Student: The target is a bacterial DUF6950 family protein.

Target sequence: MARLIDWQSRLTDYLIATARTPFRPGQQDCALWVAGAVAEMTGENPAPNADYSTIKAGLNVLKSLGFDDHVAFVAAHFEAVHPAFAQPGDIAVVAGDLDQSLGIVLGETVAVLKSSGWGHVPASTATQVFRV

Starting minibinder: MELKEILVKIGLEEEKAEKLAKAYEKFVDKKSFEKLAKYGGELLEAVENGVDWEAEKAKYIVLVDLLGQDLKDPEAKKIYYEAMAKIEKLAKKN

Structure prediction before any mutation:
């Protein structure tokens, strides 16, 4: 995947448009939200086309495709980069309360999806980064 | 409202606000520069009216941070970090 020439403007519009979109597994969850951001930046959505309405069902979809979880899916599709070399637009893995979440690197922060939209966390919390 | 004026209202000293606004205008494409002014104005309005300003803060921090990566002037980069900190501290008036 290669970034579009206007990827930065597209990403900013996407983040603004989704600022208040509720978390809903199978419609707007951290994996699908990040996949949408990648689609804006590159023109191609990396997410598998599947119907699910719970987090467990979504995980089962990934396992049926040969991936242990959403992080394994991202690792199979994007080149890993050491977190110290993260660039704006890269996919980051950050620790959530109970689980790993995906986010988009912006610079000093990572944008992450939360229950009523997205927020941001320090980029220093990223444990893995993948080049978009 | 112009970006310099927005940055002053956010809490930057006028001299710093002018330098940062000029740096964004010089180094960031025209459409993205216009977004900084547009959404900064929307943030200030939301804070004044006490309506959903946390979401507007998050949006504006994203713009300032993401577009701040294009600043080539080390002094302007330093000021954009200060701007991000000031935006985080915005609160409803009383």
């Amino acid at each position: 995947m290669a970034r579009l020439i206007d990827w930065q403007s597209r990403l900013t519009d996407y983040l603004i448009a989704t600022a208040r979109t509720p978390f809903r597994p199978g419609q707007q969850d951290c994996a699908l939200w990040v996949a949408g951001a990648v689609a804006e930046m590159t023109g191609e959505n990396p997410a598998p086309n599947a119907d699910y309405s719970t987090i467990k069902a979504g995980l089962n979809v990934l396992k049926s495709l040969g991936f242990d979880d959403h992080v394994a899916f991202v690792a199979a599709h994007f080149e890993a980069v050491h977190p110290a070399f993260a660039q704006p637009g890269d996919i980051a893995v950050v620790a959530g309360d109970l689980d790993q979440s995906l986010g988009i690197v912006l610079g000093e922060t990572v944008a992450v999806l939360k229950s009523s939209g997205w927020g941001h966390v320090p980029a220093s919390t990223a444990t893995q980064v993948f080049r978009v | 409202m112009e970006l310099k004026e927005i940055l002053v209202k956010i809490g930057l000293e006028e001299e710093k606000a002018e330098k940062l606004a000029k740096a964004y205008e010089k180094f960031v494409d025209k459409k993205s520069f216009e977004k900084l002014a547009k959404y900064g104005g929307e943030l200030l309005e939301a804070v004044e009216n006490g309506v959903d300003w946390e979401a507007e803060k998050a949006k504006y921090i994203v713009l300032v941070d993401l577009l701040g990566q294009d600043l080539k002037d080390p002094e302007a980069k330093k000021i954009y970090y200060e701007a991000m900190a000031k935006i985080e501290k915005l609160a409803k008036k009383n």

Tutor: All structures and outcomes here are computed predictions, not measurements.

Student: What happens to binding if we mutate the binder's glutamine 69 to threonine?

Tutor: Predicted binding is roughly unchanged. Neither version of this helix 4 residue gives a reliable placement on the target, so the starting design remains the parent, the design we build on.

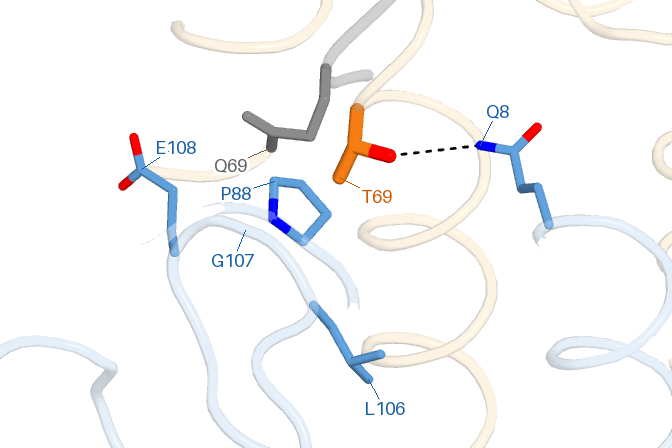
Glutamine 69 to threonine, old side chain gray and new orange, with target residues including Pro88 and Gly107 in blue. Dashes in these pictures mark polar contacts in a single prediction; only those that persist from model to model count as bonds in the text.

Student: Any binding penalty from serine 32 to asparagine?

Tutor: None; it's a large predicted bonus, and this becomes the parent. The binder now docks convincingly, with Asn32 in helix 3 hydrogen-bonding to target Gln8 and resting against target Ser9. The longer amide may reach a partner that serine cannot.

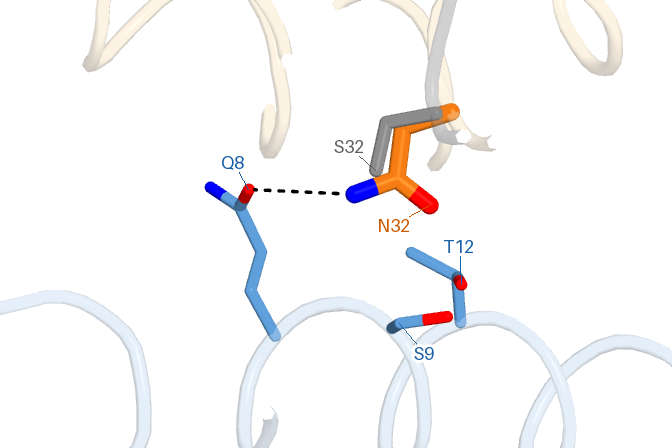
Serine 32 to asparagine, with target Gln8, Ser9 and Thr12.

Student: True or false: the isoleucine 61 to leucine variant binds less tightly than the parent.

Tutor: True, as modelled. Ile61 in helix 4 leans on target His120, whereas leucine finds no lasting partner. Binder Leu63 moves from target Thr12 to Leu15 and Trp118, and binder Lys59 gains a hydrogen bond to target Ala19's backbone. However, binder Asn32 and Lys35 lose theirs to target Gln8 and Thr12, which may outweigh the gains.

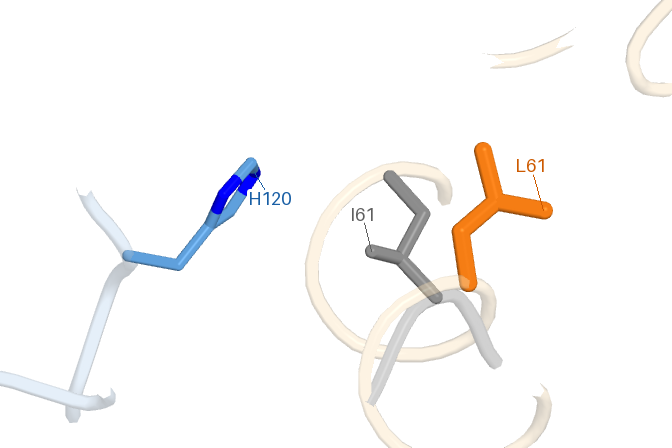
Isoleucine 61 to leucine, with target His120.

Student: Would you expect leucine 67 to methionine to destabilise the complex?

Tutor: No, predicted stability stays about the same, and we keep the parent. This helix 4 side chain switches from target Gln8 to Thr12. Contacts appear elsewhere, including binder Met84 against target Glu108, but binder Asn32 and Lys35 again lose hydrogen bonds, so the changes plausibly cancel.

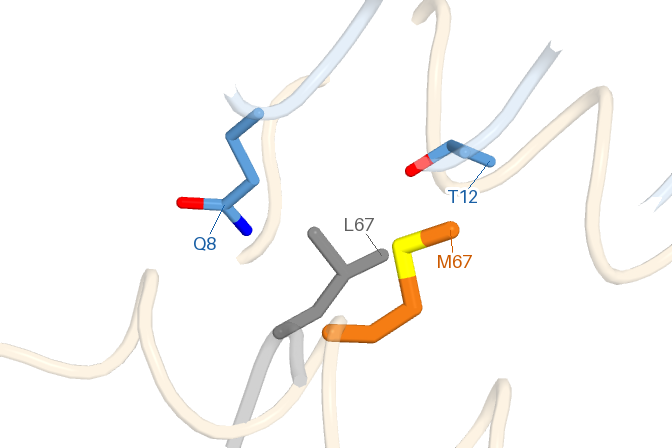
Leucine 67 to methionine, with target Gln8 and Thr12.

Student: Is aspartate 65 to lysine affinity-enhancing, affinity-reducing or affinity-neutral?

Tutor: Affinity-reducing, by prediction. Asp65 in helix 4 lies along target Leu106, Gly107 and Glu108, hydrogen-bonding to Thr109 and the Glu108 backbone. Lysine is longer, positive and cannot accept hydrogen bonds, which may explain why the binder's placement becomes uncertain.

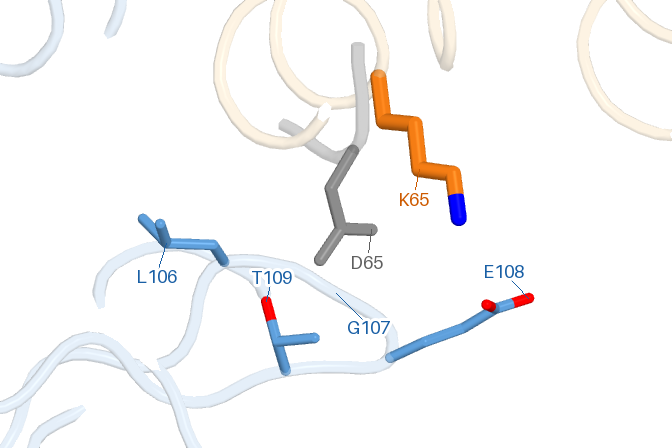
Aspartate 65 to lysine, with target Leu106 through Thr109.

Student: Any binding benefit from aspartate 70 to phenylalanine?

Tutor: None. It's a large predicted liability. Asp70 in helix 4 hydrogen-bonds to target Gln8. A bulky nonpolar ring cannot replace that bond, and no dependable docking remains.

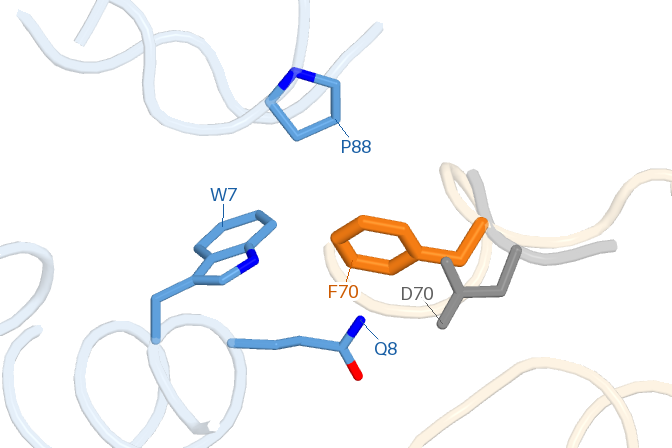
Aspartate 70 to phenylalanine, with target Trp7, Gln8 and Pro88.

Student: What happens if we go with alanine 55 to valine?

Tutor: Predicted binding improves, making this the parent. Ala55, early in helix 4, only grazes target Arg20, while valine sits against it. Its extra carbons probably cover the hydrocarbon stretch of the arginine side chain.

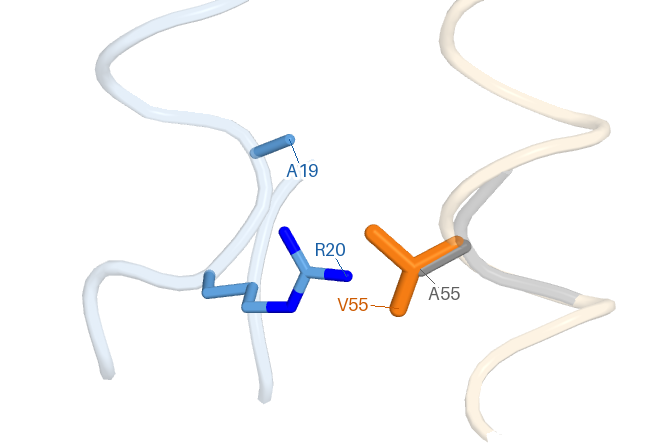
Alanine 55 to valine, with target Ala19 and Arg20.

Student: Any penalty from aspartate 70 to asparagine?

Tutor: Yes, a predicted penalty. The binder shifts, and Asn70 hydrogen-bonds to target Leu106's backbone instead of Gln8. Other contacts form, but binder Asn32 and Lys35 lose hydrogen bonds, and binder Asp52 loses its salt bridge to target Arg20. Since phenylalanine also fares worse, the carboxylate itself seems to matter.

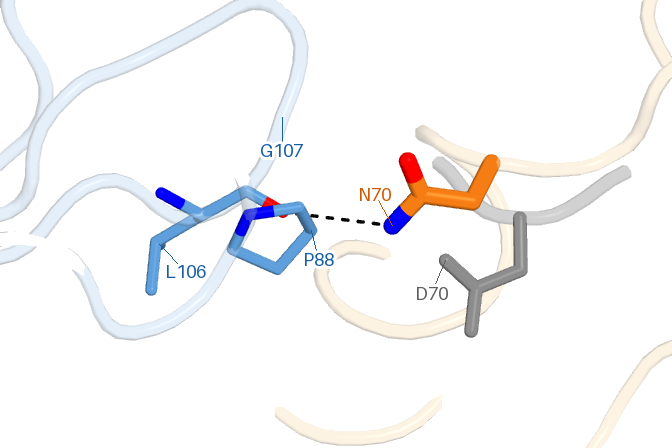
Aspartate 70 to asparagine, the old binder overlaid on the new pose, with target Pro88, Leu106 and Gly107.

Student: True or false: lysine 59 to aspartate loosens binding.

Tutor: True, predicted binding is far weaker, with no clear placement. Lys59 in helix 4 sits near the like charge of target Arg20, but also lies against target Ile16 and Ala19. Short, charged aspartate probably sacrifices that nonpolar packing.

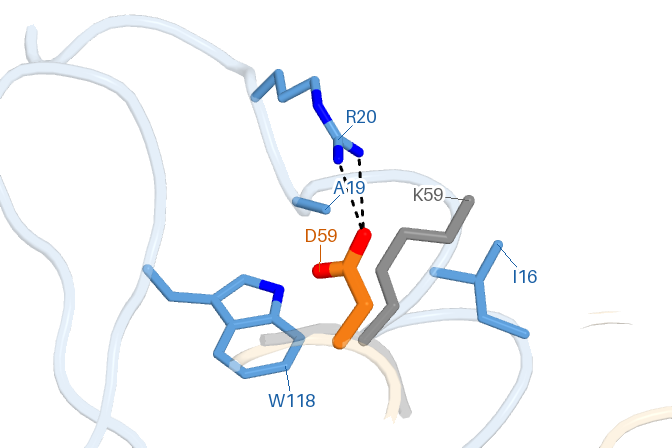
Lysine 59 to aspartate, with target Ile16, Ala19, Arg20 and Trp118.

Student: Would you expect aspartate 65 to asparagine to destabilise the complex?

Tutor: Yes, severely, in the prediction, and the docking becomes unreliable. Asparagine keeps the size but removes the charge and turns an acceptor into a donor. Together with the lysine trial, this suggests the hydrogen bonds to target Glu108 and Thr109 need a carboxylate.

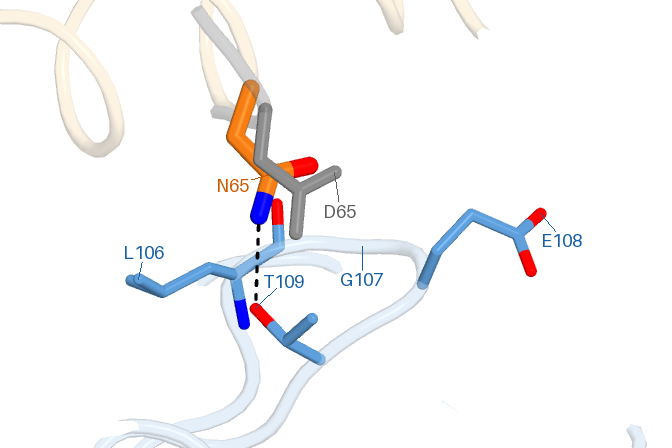
Aspartate 65 to asparagine, with target Leu106 through Thr109.

Student: How would you categorise valine 55 to glutamate: enhancing, reducing or neutral?

Tutor: Strongly affinity-reducing, as computed. Valine rests on target Arg20, and although glutamate could in principle pair with it, no trustworthy complex emerges. Binder Asp52 and Glu56 already pair with that arginine, so another acid may repel them while giving up valine's packing.

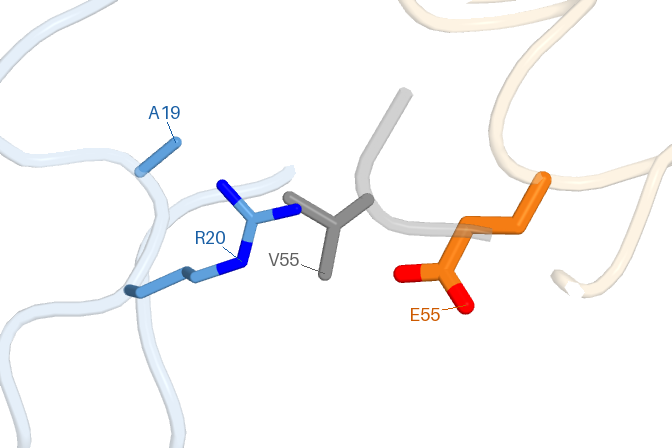
Valine 55 to glutamate, overlaid on the parent's pose, with target Ala19 and Arg20.

Student: Any benefit from glutamate 56 to tyrosine?

Tutor: None; it's expected to be a major liability. Glu56 in helix 4 forms a salt bridge with target Arg20. Neutral tyrosine cannot, which may be why the binder no longer settles convincingly.

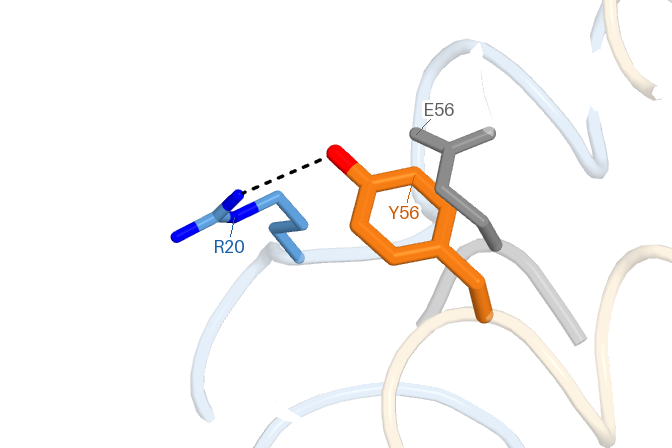
Glutamate 56 to tyrosine, with target Arg20.

Student: What happens to binding with leucine 66 to glutamate?

Tutor: It's predicted to get much weaker, with no reliable docking. Leu66 in helix 4 nestles among target Gln8, Leu11, Pro88 and Leu106. Burying a charge in that largely nonpolar patch is probably costly.

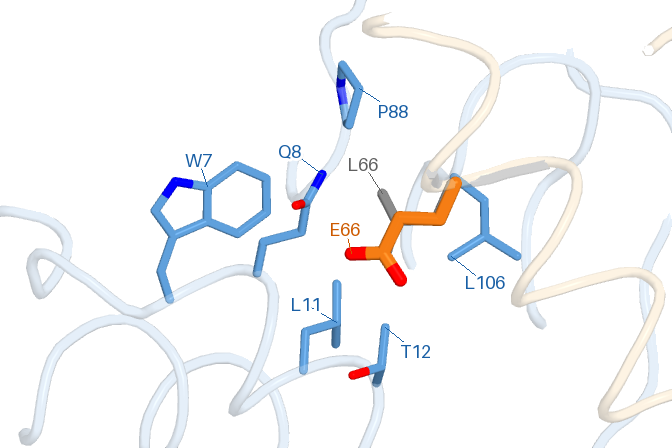
Leucine 66 to glutamate, overlaid on the parent's pose, with target Gln8, Leu11, Pro88 and Leu106.

Student: Any penalty from leucine 67 to glutamine?

Tutor: Yes, a large predicted one. Leu67 lies against target Gln8, while glutamine leaves the binder's position unresolved. Because methionine is tolerated, nonpolar character seems more important here than exact shape.

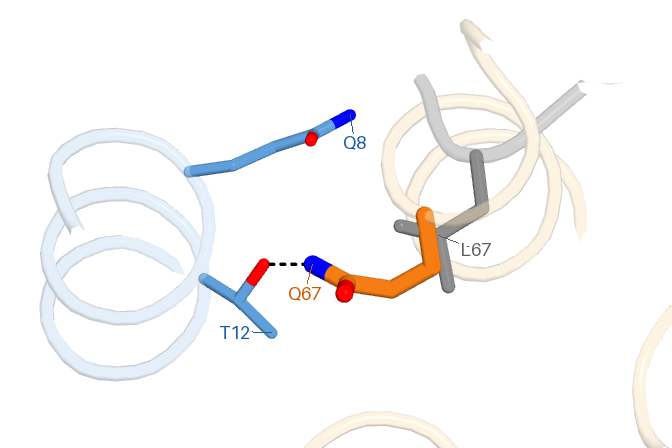
Leucine 67 to glutamine, with target Gln8 and Thr12.

Student: True or false: valine 62 to alanine loosens binding.

Tutor: False; it's predicted to bind far more tightly, and becomes the parent. Val62 in helix 4 touches target Leu15, Leu106 and Trp118, while alanine keeps only Trp118. Binder Val55 gains contact with target Ala19, and binder Leu63 leaves target Ile16. A smaller side chain may let the helix seat better, but the contacts alone don't explain the gain.

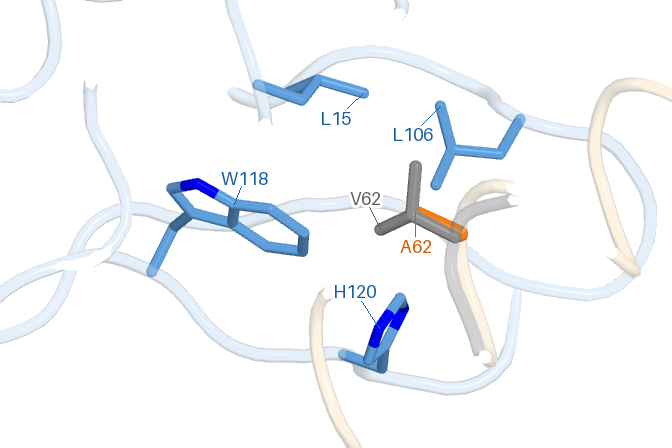
Valine 62 to alanine, with target Leu15, Leu106 and Trp118.

Student: On this parent, would you expect isoleucine 61 to leucine to destabilise the complex?

Tutor: No, modelled stability is about the same, so Ile61 stays. This time leucine keeps the contact with target His120. The parent now carries Val55 and Ala62, so the mutation's effect apparently depends on its surroundings.

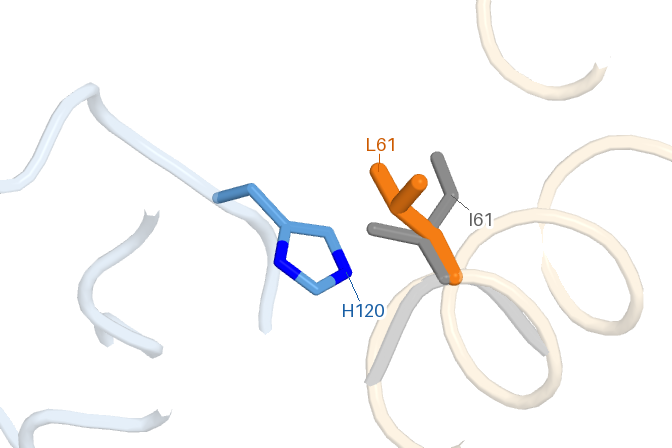
Isoleucine 61 to leucine, with target His120.

Student: Is alanine 91 to threonine affinity-enhancing, affinity-reducing or affinity-neutral?

Tutor: Affinity-neutral, by prediction, and the parent stands. Neither residue at this loop position makes persistent contact with the target.

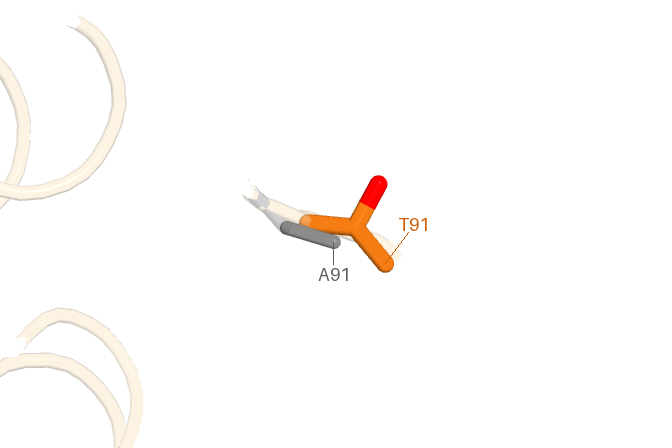
Alanine 91 to threonine, with no target residue near enough to draw.

Student: Which design is best overall?

Tutor: The one combining serine 32 to asparagine, alanine 55 to valine and valine 62 to alanine. Its interface is confidently modelled, and its predicted binding is far better than the starting design's.

Final sequence: MELKEILVKIGLEEEKAEKLAKAYEKFVDKKNFEKLAKYGGELLEAVENGVDWEVEKAKYIALVDLLGQDLKDPEAKKIYYEAMAKIEKLAKKN

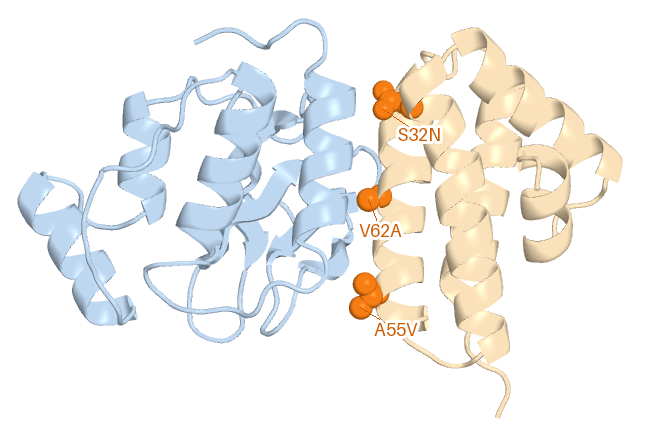
The final complex, target pale blue and binder pale orange, with the mutated side chains as orange spheres.

Student: What does this target want from a binder?

Tutor: The predictions favor an interface carried by helix 4. Its Asp65 hydrogen-bonds to target Glu108 and Thr109, its Asp70 to target Gln8, and its Glu56 pairs with target Arg20. From helix 3, Asn32 adds hydrogen bonds to target Gln8 and Thr12.

For packing, they favor binder Val55, the long chain of Lys59, a small alanine at 62 against target Trp118, Leu66 in the nonpolar patch, and leucine or methionine at 67. They argue against acids at 55, 59 or 66, glutamine at 67, tyrosine at 56, and replacing Asp65 or Asp70, even with asparagine.